# Fitting a helical binder to a loop of D,D-heptose 1,7-bisphosphate phosphatase

A loop tyrosine, lying between a valine and an isoleucine, marked this site on bacterial D,D-heptose 1,7-bisphosphate phosphatase. The binder was a 68-residue, three-helix miniprotein. All structures and binding effects described here were computed, not measured.

Target: MVTRPALFLDRDGTINVDCVYIADPDLISLIPGSARAIRRAQDAGYLIVVVTNQSGVGRGLIAPDAIPRIHERLEKLLREEAGAAIDRYGICVHAPAENCGCRKPRPRLVREAAEALGIDLANSVFVGDKLTDVATGRRSGCGRSILVRTGKGSDEETKAGNAPDEERPDYVADDLAAAVDWVLAGR

Starting binder: QIDKEFILKVIKGAKEDAKHDGHEISVEAYALLLEIFEKNPNYKDYKEFDRKLNKLYLKLMEEARAKQ

A model of the two together, with the target as the first chain:
């Protein structure tokens, strides 16, 4: 049985510039270096899994079909810039008040991806711009969790020193490119 | 078809999520966004709204960080 590691990525603030609301996919822009970083991880044998909370759908403020259109645009940008691709999405559409089973930091979306793709979680990494992303990685059994300073991450970093163990990152990177540098260097 | 009520619901939802996640800087930025958008009676379409909202959000986040 051959399993493969994955790079689990938050979307907004990690891959693309952080946004409050997007109805027009043309407004998506990549954080510089994201596409190349994803390509480097793919070339090193990592599966790429995006895990994102999109509560606007559950609130009735984002049409369900907007998410696939945004992801189509995101994938086009990644492909054109660096030949990068995404292997799977885990999307929670619920608002926090719905008390669903899948919203980060719950580990369900990560575990479902691992089952579907045969992922070696112990050698996998979760990267995001919030301490809830770090906790998702911990709870799911990812071997490493990284906080990036892009998006909300520099603000979240100020809380990390006093955070519960599950919210303490293994590394804090300036951006996704630096996170992938660290991952590949520590193999 | 964007109206003021919809716009405010978008920002309020983002603020509620930020509160749930404990991200105080974003809560501050969203509160300022609410003040600004309560005074704007009309938005022509989603593209105009998206662009103005997200550009101003990023500016307000930078300003909030500068006060820390």
């Amino acid at each position: 049985m051959v399993t493969r590691p994955a790079l689990f990525l938050d979307r907004d603030g990690t891959i693309n510039v952080d946004c409050v609301y997007i109805a027009d996919p043309d407004l998506i822009s990549l954080i510089p270096g994201s596409a190349r970083a994803i390509r480097r991880a793919q070339d090193a044998g990592y599966l790429i899994v995006v895990v994102t909370n999109q509560s606007g759908v559950g609130r009735g403020l984002i049409a369900p079909d907007a998410i696939p259109r945004i992801h189509e645009r995101l994938e086009k940008l990644l492909r054109e810039e660096a030949g990068a691709a995404i292997d799977r999405y885990g999307i929670c559409v619920h608002a926090p008040a719905e008390n669903c089973g899948c919203r980060k930091p719950r580990p369900r979306l990560v575990r479902e991806a691992a089952e579907a793709l045969g992922i070696d979680l112990a050698n996998s990494v979760f990267v995001g711009d919030k301490l809830t992303d770090v906790a998702t990685g911990r709870r799911s059994g990812c071997g490493r969790s990284i906080l990036v300073r892009t998006g909300k991450g520099s603000d979240e970093e100020t809380k990390a020193g006093n955070a519960p163990d599950e919210e303490r990152p293994d590394y804090v990177a300036d951006d996704l490119a630096a996170a992938v540098d660290w991952v590949l260097a520590g193999r | 078809q964007i109206d003021k009520e919809f716009i405010l619901k978008v920002i309020k939802g983002a603020k509620e999520d930020a509160k749930h996640d404990g991200h105080e800087i974003s809560v501050e930025a969203y509160a300022l966004l609410l003040e600004i958008f309560e005074k704007n009676p009309n938005y022509k379409d989603y593209k105009e709204f998206d662009r103005k909202l997200n550009k101003l959000y990023l500016k307000l986040m930078e300003e909030a960080r500068a006060k820390q």

The binder's first and third helices met around that tyrosine, target Tyr21. The first helix also paired its acids with target Arg59 and Arg103, while the third hydrogen-bonded to the loop's backbone and reached target Lys152 and Asp155. Each design was built from, and compared with, the best design so far.

## The third helix and the tyrosine loop

The first design combined K9E/D21E/Y30F/D50E. In helix 1, Lys9 had grazed target Leu61 and Asp21 had paired with target Arg103. Tyr30, in helix 2, had rested on target Val20. Asp50, in helix 3, had touched target Tyr21 and Leu27 and bonded to the backbone of Ala23 and Asp24. If these changes were made, binding would probably be improved, and they were carried forward.

Glu21 kept its salt bridge and added another to target Lys130, plus a backbone hydrogen bond to Lys159. Glu50 kept the backbone bonds, while Glu9 and Phe30 touched what their predecessors had. Longer acids may have reached their partners more easily, although this design could not apportion the credit.

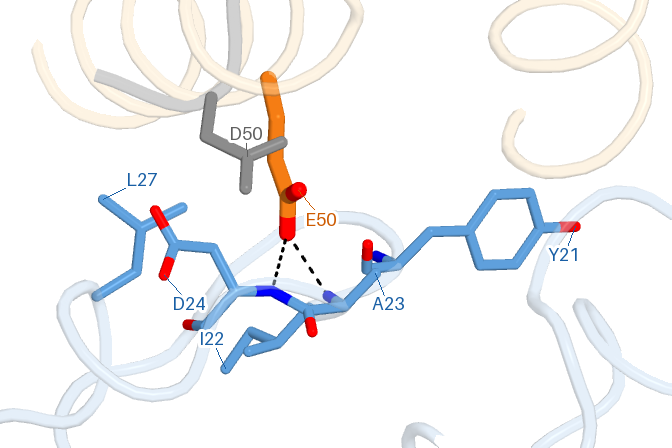
D50E beside target Tyr21, Ala23, Asp24 and Leu27, with the old side chain gray, the new one orange and target residues blue. Each close-up shows one of several predicted models, with close polar atoms joined by dashes; the text goes by what most predictions agree on, which may be fewer bonds.

R51K replaced a helix 3 arginine that lay against target Leu27. In this model, the change appeared to leave the binder no better or worse at binding, and it was not kept. Lysine scarcely reached Leu27, suggesting that this contact mattered little.

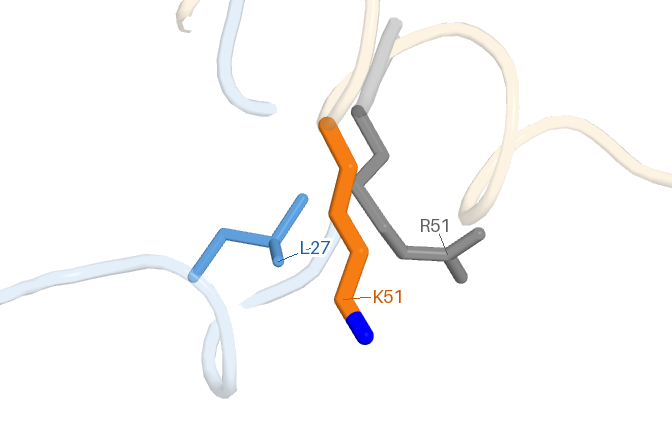
R51K beside target Leu27.

K47L removed a charge from helix 3, where Lys47 touched target Asp24. Our calculations indicated that it disfavored complex formation. Leucine still touched Asp24, and binder Tyr46 gained contact with target Ala23, but Glu50 lost its bond to the Asp24 backbone. A positive side chain probably suited this acidic neighborhood better.

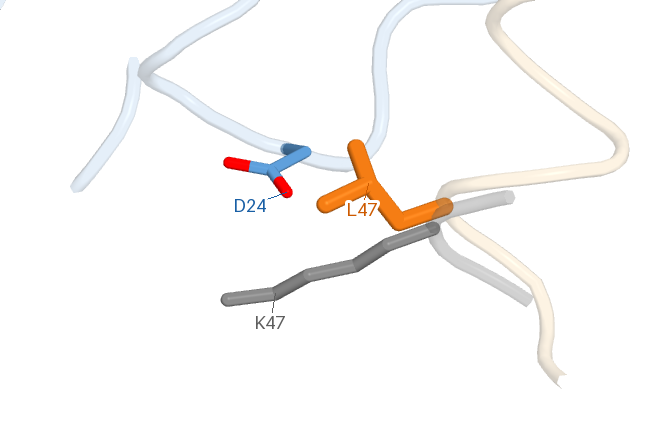
K47L beside target Asp24.

## Contacts across the helices

In V10Y/D17V/E21D/R65A, Val10 had covered target Tyr21 and Leu61. Asp17 had bonded to target Tyr21, Ser55 and Arg59, Glu21 to Arg103 and Lys130, and Arg65 to Gly151 and Asp155. If this set were introduced, binding would probably be severely compromised. No reliable complex emerged, plausibly because salt bridges were removed while a small hydrophobic side chain was enlarged.

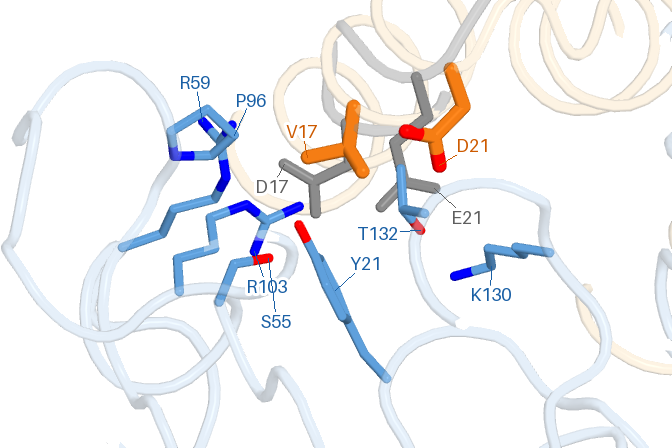
D17V and E21D, laid onto the earlier pose, near target Tyr21, Ser55, Arg59, Arg103 and Lys130.

Next came E9V/G13I/H20M/L58F. Glu9 had brushed target Leu61, the Gly13 backbone had bonded to target Tyr21, and His20 and Leu58 had touched target Pro96 and Val17, respectively. The model rated this binder far worse at binding and could not place it with confidence. Isoleucine may have crowded the close approach that glycine allowed, but that change was not tested alone.

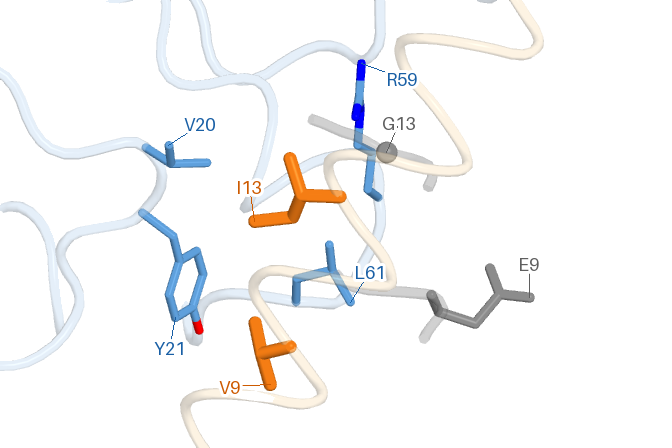
G13I and E9V near target Val20, Tyr21, Arg59 and Leu61.

E9K/H23L/R51K/N54Q revisited the contacts of Glu9 with target Leu61 and of Arg51 with Leu27. It also replaced His23, a loop residue bonded to target Asp155, and Asn54, which bonded to the target's Val20 backbone. Our calculations indicated that the combination strongly disfavored complex formation, leaving the binder's position uncertain. Since R51K alone had been neutral, suspicion fell on the other changes, including the lengthened amide at 54.

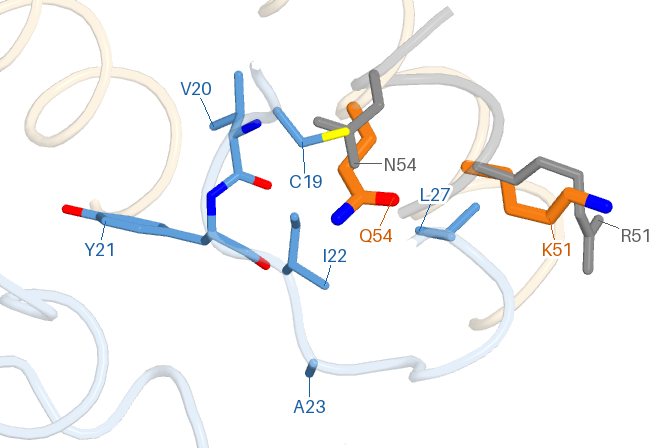
N54Q and R51K, laid onto the earlier pose, near target Cys19, Val20, Tyr21 and Leu27.

F6L/I25N/E50K/R65P altered Phe6, against target Leu61, and Ile25 and Arg65, both against target Asp155, along with Glu50 at the loop backbone. With these changes, binding would probably be greatly weakened. No dependable arrangement was found. Lysine cannot accept hydrogen bonds from backbone amides as glutamate can, and proline may have disturbed helix 3.

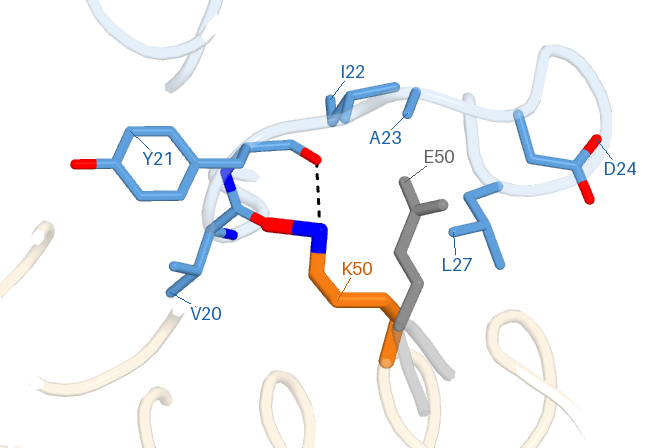
E50K beside the target stretch from Val20 to Asp24, and Leu27.

E16W/E50H/N54V/R65L replaced Glu16 and Arg65, paired with target Arg59 and Asp155, and Glu50 and Asn54, both bonded to the loop backbone. In the model, the binder appeared much less able to bind and had no well-defined placement. The mostly nonpolar replacements presumably left polar target groups without partners.

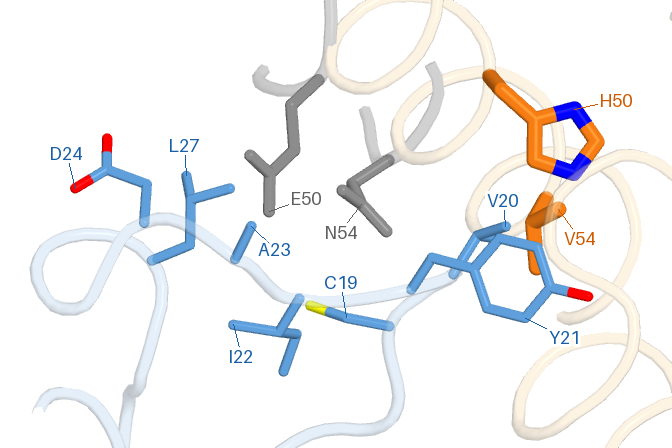
E50H and N54V, laid onto the earlier pose, beside target Cys19 through Asp24, and Leu27.

## The loop backbone and Leu27

R51W put tryptophan where arginine met target Leu27. Our calculations indicated that this single change strongly disfavored complex formation. No trustworthy structure was available to explain it. Because lysine had been tolerated, the position may have needed a flexible or positive side chain rather than a rigid ring.

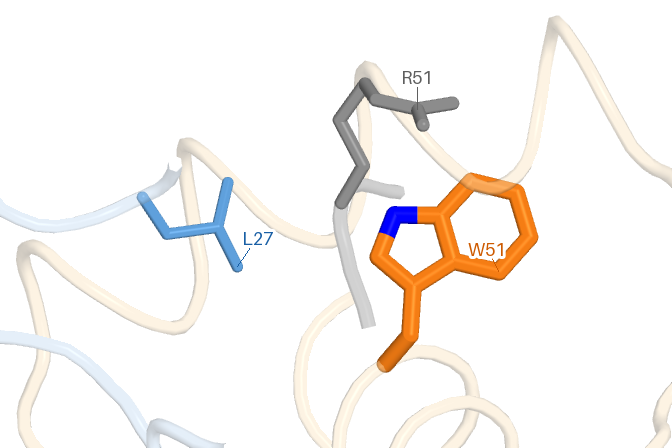
R51W, laid onto the earlier pose, beside target Leu27.

A14V/D17E/L53V/N54M reshaped the residues around the loop. Ala14 and Asp17 had contacted target Tyr21, with Asp17 also bonding to Ser55 and Arg59, while Leu53 and Asn54 had met target Val20. If these changes were made, binding would probably be badly compromised. The model could not settle on a complex, perhaps because this region needed precise side-chain lengths and the asparagine's hydrogen bond.

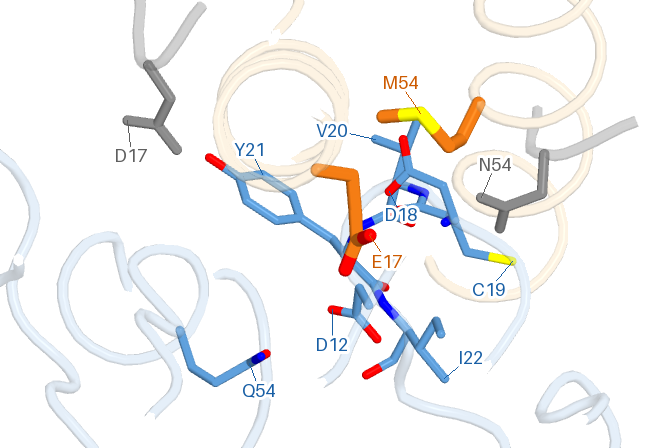
D17E and N54M, laid onto the earlier pose, near target Asp12, Asp18, Val20, Tyr21 and Gln54.

E16A/F30L/E50K/R51Q changed the partners of target Arg59 (Glu16), Val20 (Phe30), the loop backbone (Glu50) and Leu27 (Arg51). The modelled binder appeared far poorer at binding, with no convincing docked position. Losing both acids was a plausible cause, though neither loss was isolated here.

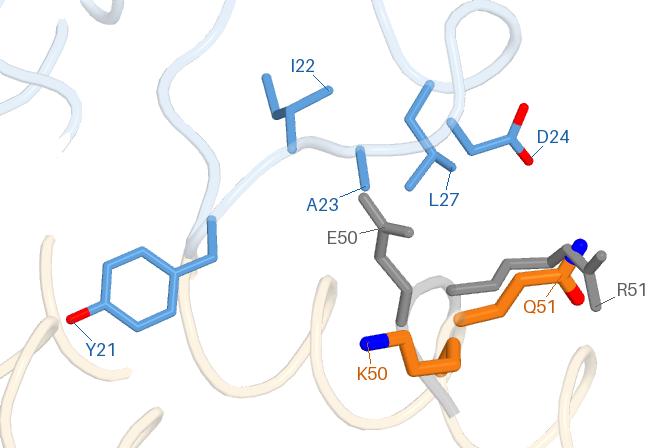
E50K and R51Q, laid onto the earlier pose, near target Tyr21, Ala23, Asp24 and Leu27.

E50D shortened the glutamate that bonded to the backbone of target Ala23 and Asp24. Our calculations indicated that this reversion disfavored complex formation. Aspartate retained only the contact with target Leu27. It had made the backbone bonds in the starting binder, so the extra methylene probably made them easier to maintain without being indispensable.

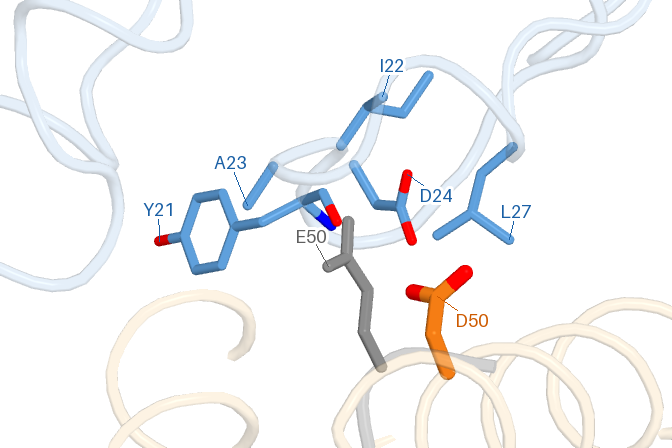
E50D near target Tyr21, Ala23, Asp24 and Leu27.

## The connecting loop and the binder's periphery

H23Q changed the loop histidine that lay against target Lys152, Asp155 and Glu156 and bonded to Asp155. If this change were made, binding would probably be improved, and it became part of the best design so far. Gln23 touched only Lys152, and binder Glu21 no longer packed against target Lys130. The contacts therefore did not explain the gain.

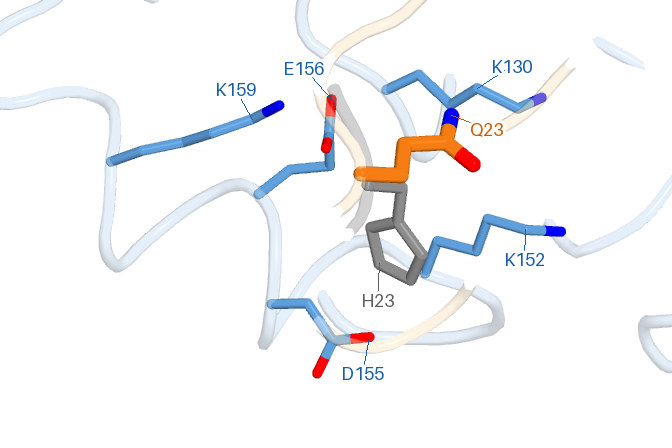
H23Q near target Lys130, Lys152, Asp155, Glu156 and Lys159.

Q1M altered the binder's first residue, which had no lasting contact with the target. In this model, it appeared to leave the binder far worse at binding. Methionine also stayed clear of the target. Binder Tyr46 gained contact with target Ala23, but Ile25 lost target Asp155 and Tyr57 lost its hydrogen bond to Asp18. Why so remote a change had this effect was unclear.

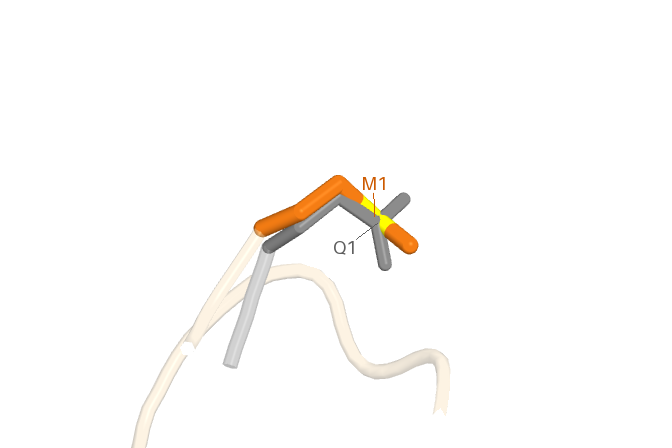
Q1M, with no target residue close enough to be drawn.

K15Y replaced a helix 1 lysine that likewise made no consistent target contact. Our calculations indicated that it disfavored complex formation. Tyrosine found no partner either, and binder Lys47 gained a salt bridge to target Asp24, so the contacts offered no reason for the decline.

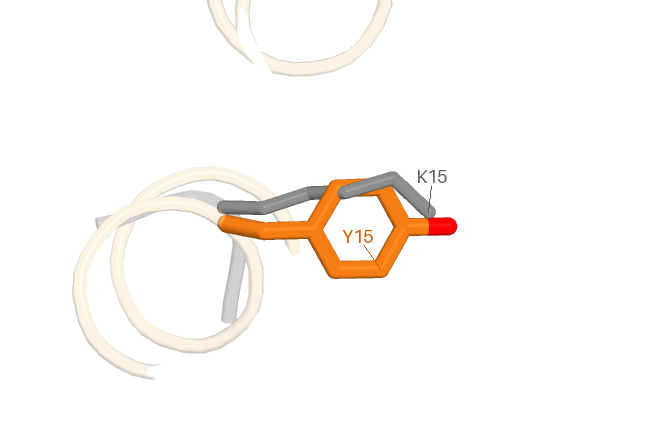
K15Y, with no target residue near enough to show.

In F6Y/H20G/S26W/L53K, Phe6 had covered target Tyr21 and Leu61, His20 had rested on Pro96, Ser26 had skimmed Lys152, and Leu53 had met Val20. With these changes, binding would probably be severely compromised. Trp26 spread over target Lys130, Lys152, Asp155 and Glu156, bonding to Asp155, and Tyr6 bonded to the Leu61 backbone. However, Tyr6 left Tyr21, Gly20 left Pro96 and Lys53 hardly reached Val20. Binder Gly22, Gln23 and Ile25 also lost contacts. The new interactions apparently could not replace the old packing.

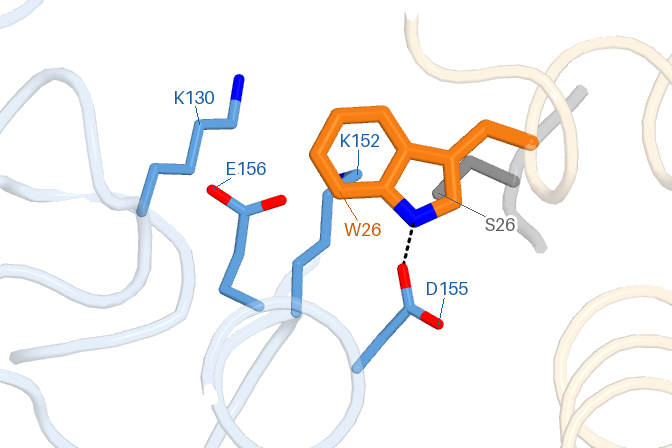
S26W near target Lys130, Lys152, Asp155 and Glu156.

## What the target favored

The best design overall carried K9E/D21E/H23Q/Y30F/D50E. It was predicted to bind far better than the starting binder, through a confidently modelled interface.

Final binder: QIDKEFILEVIKGAKEDAKHEGQEISVEAFALLLEIFEKNPNYKDYKEFERKLNKLYLKLMEEARAKQ

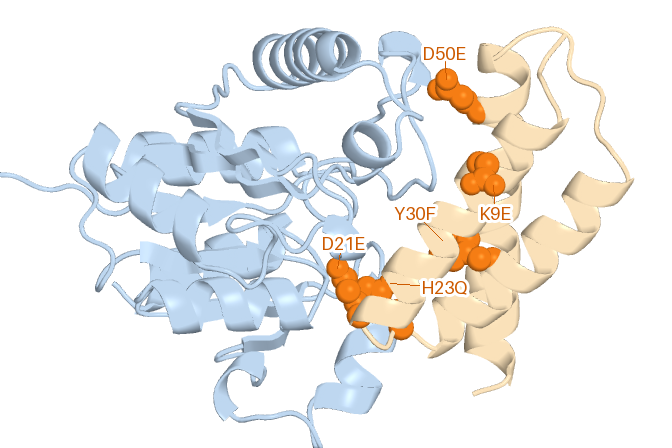
The final complex, with the target pale blue, the binder pale orange and the side chains that differ from the start as orange spheres.

The predictions favored a hydrophobic cover for the target loop, with binder Phe6 and Val10 on Tyr21 and Leu61, and Phe30 and Leu53 on Val20. Polar residues surrounded it. Binder Asn54 and Glu50 bonded to the loop backbone, Tyr57 bonded to target Asp18 and Lys152, and Arg65 paired with Asp155. Acids at binder positions 16, 17 and 21 met target Arg59 and Arg103, and Gly13 sat close in. Most of these roles rested on the modelled structure and on grouped changes.

Single changes gave firmer guidance. The predictions favored glutamate over aspartate at binder position 50, lysine over leucine at 47, glutamine over histidine at 23, and arginine or lysine over tryptophan at 51. They argued against stripping polar partners from the loop backbone, trading established packing for a large new side chain, or assuming that residues away from the interface, such as Gln1 and Lys15, could be changed freely.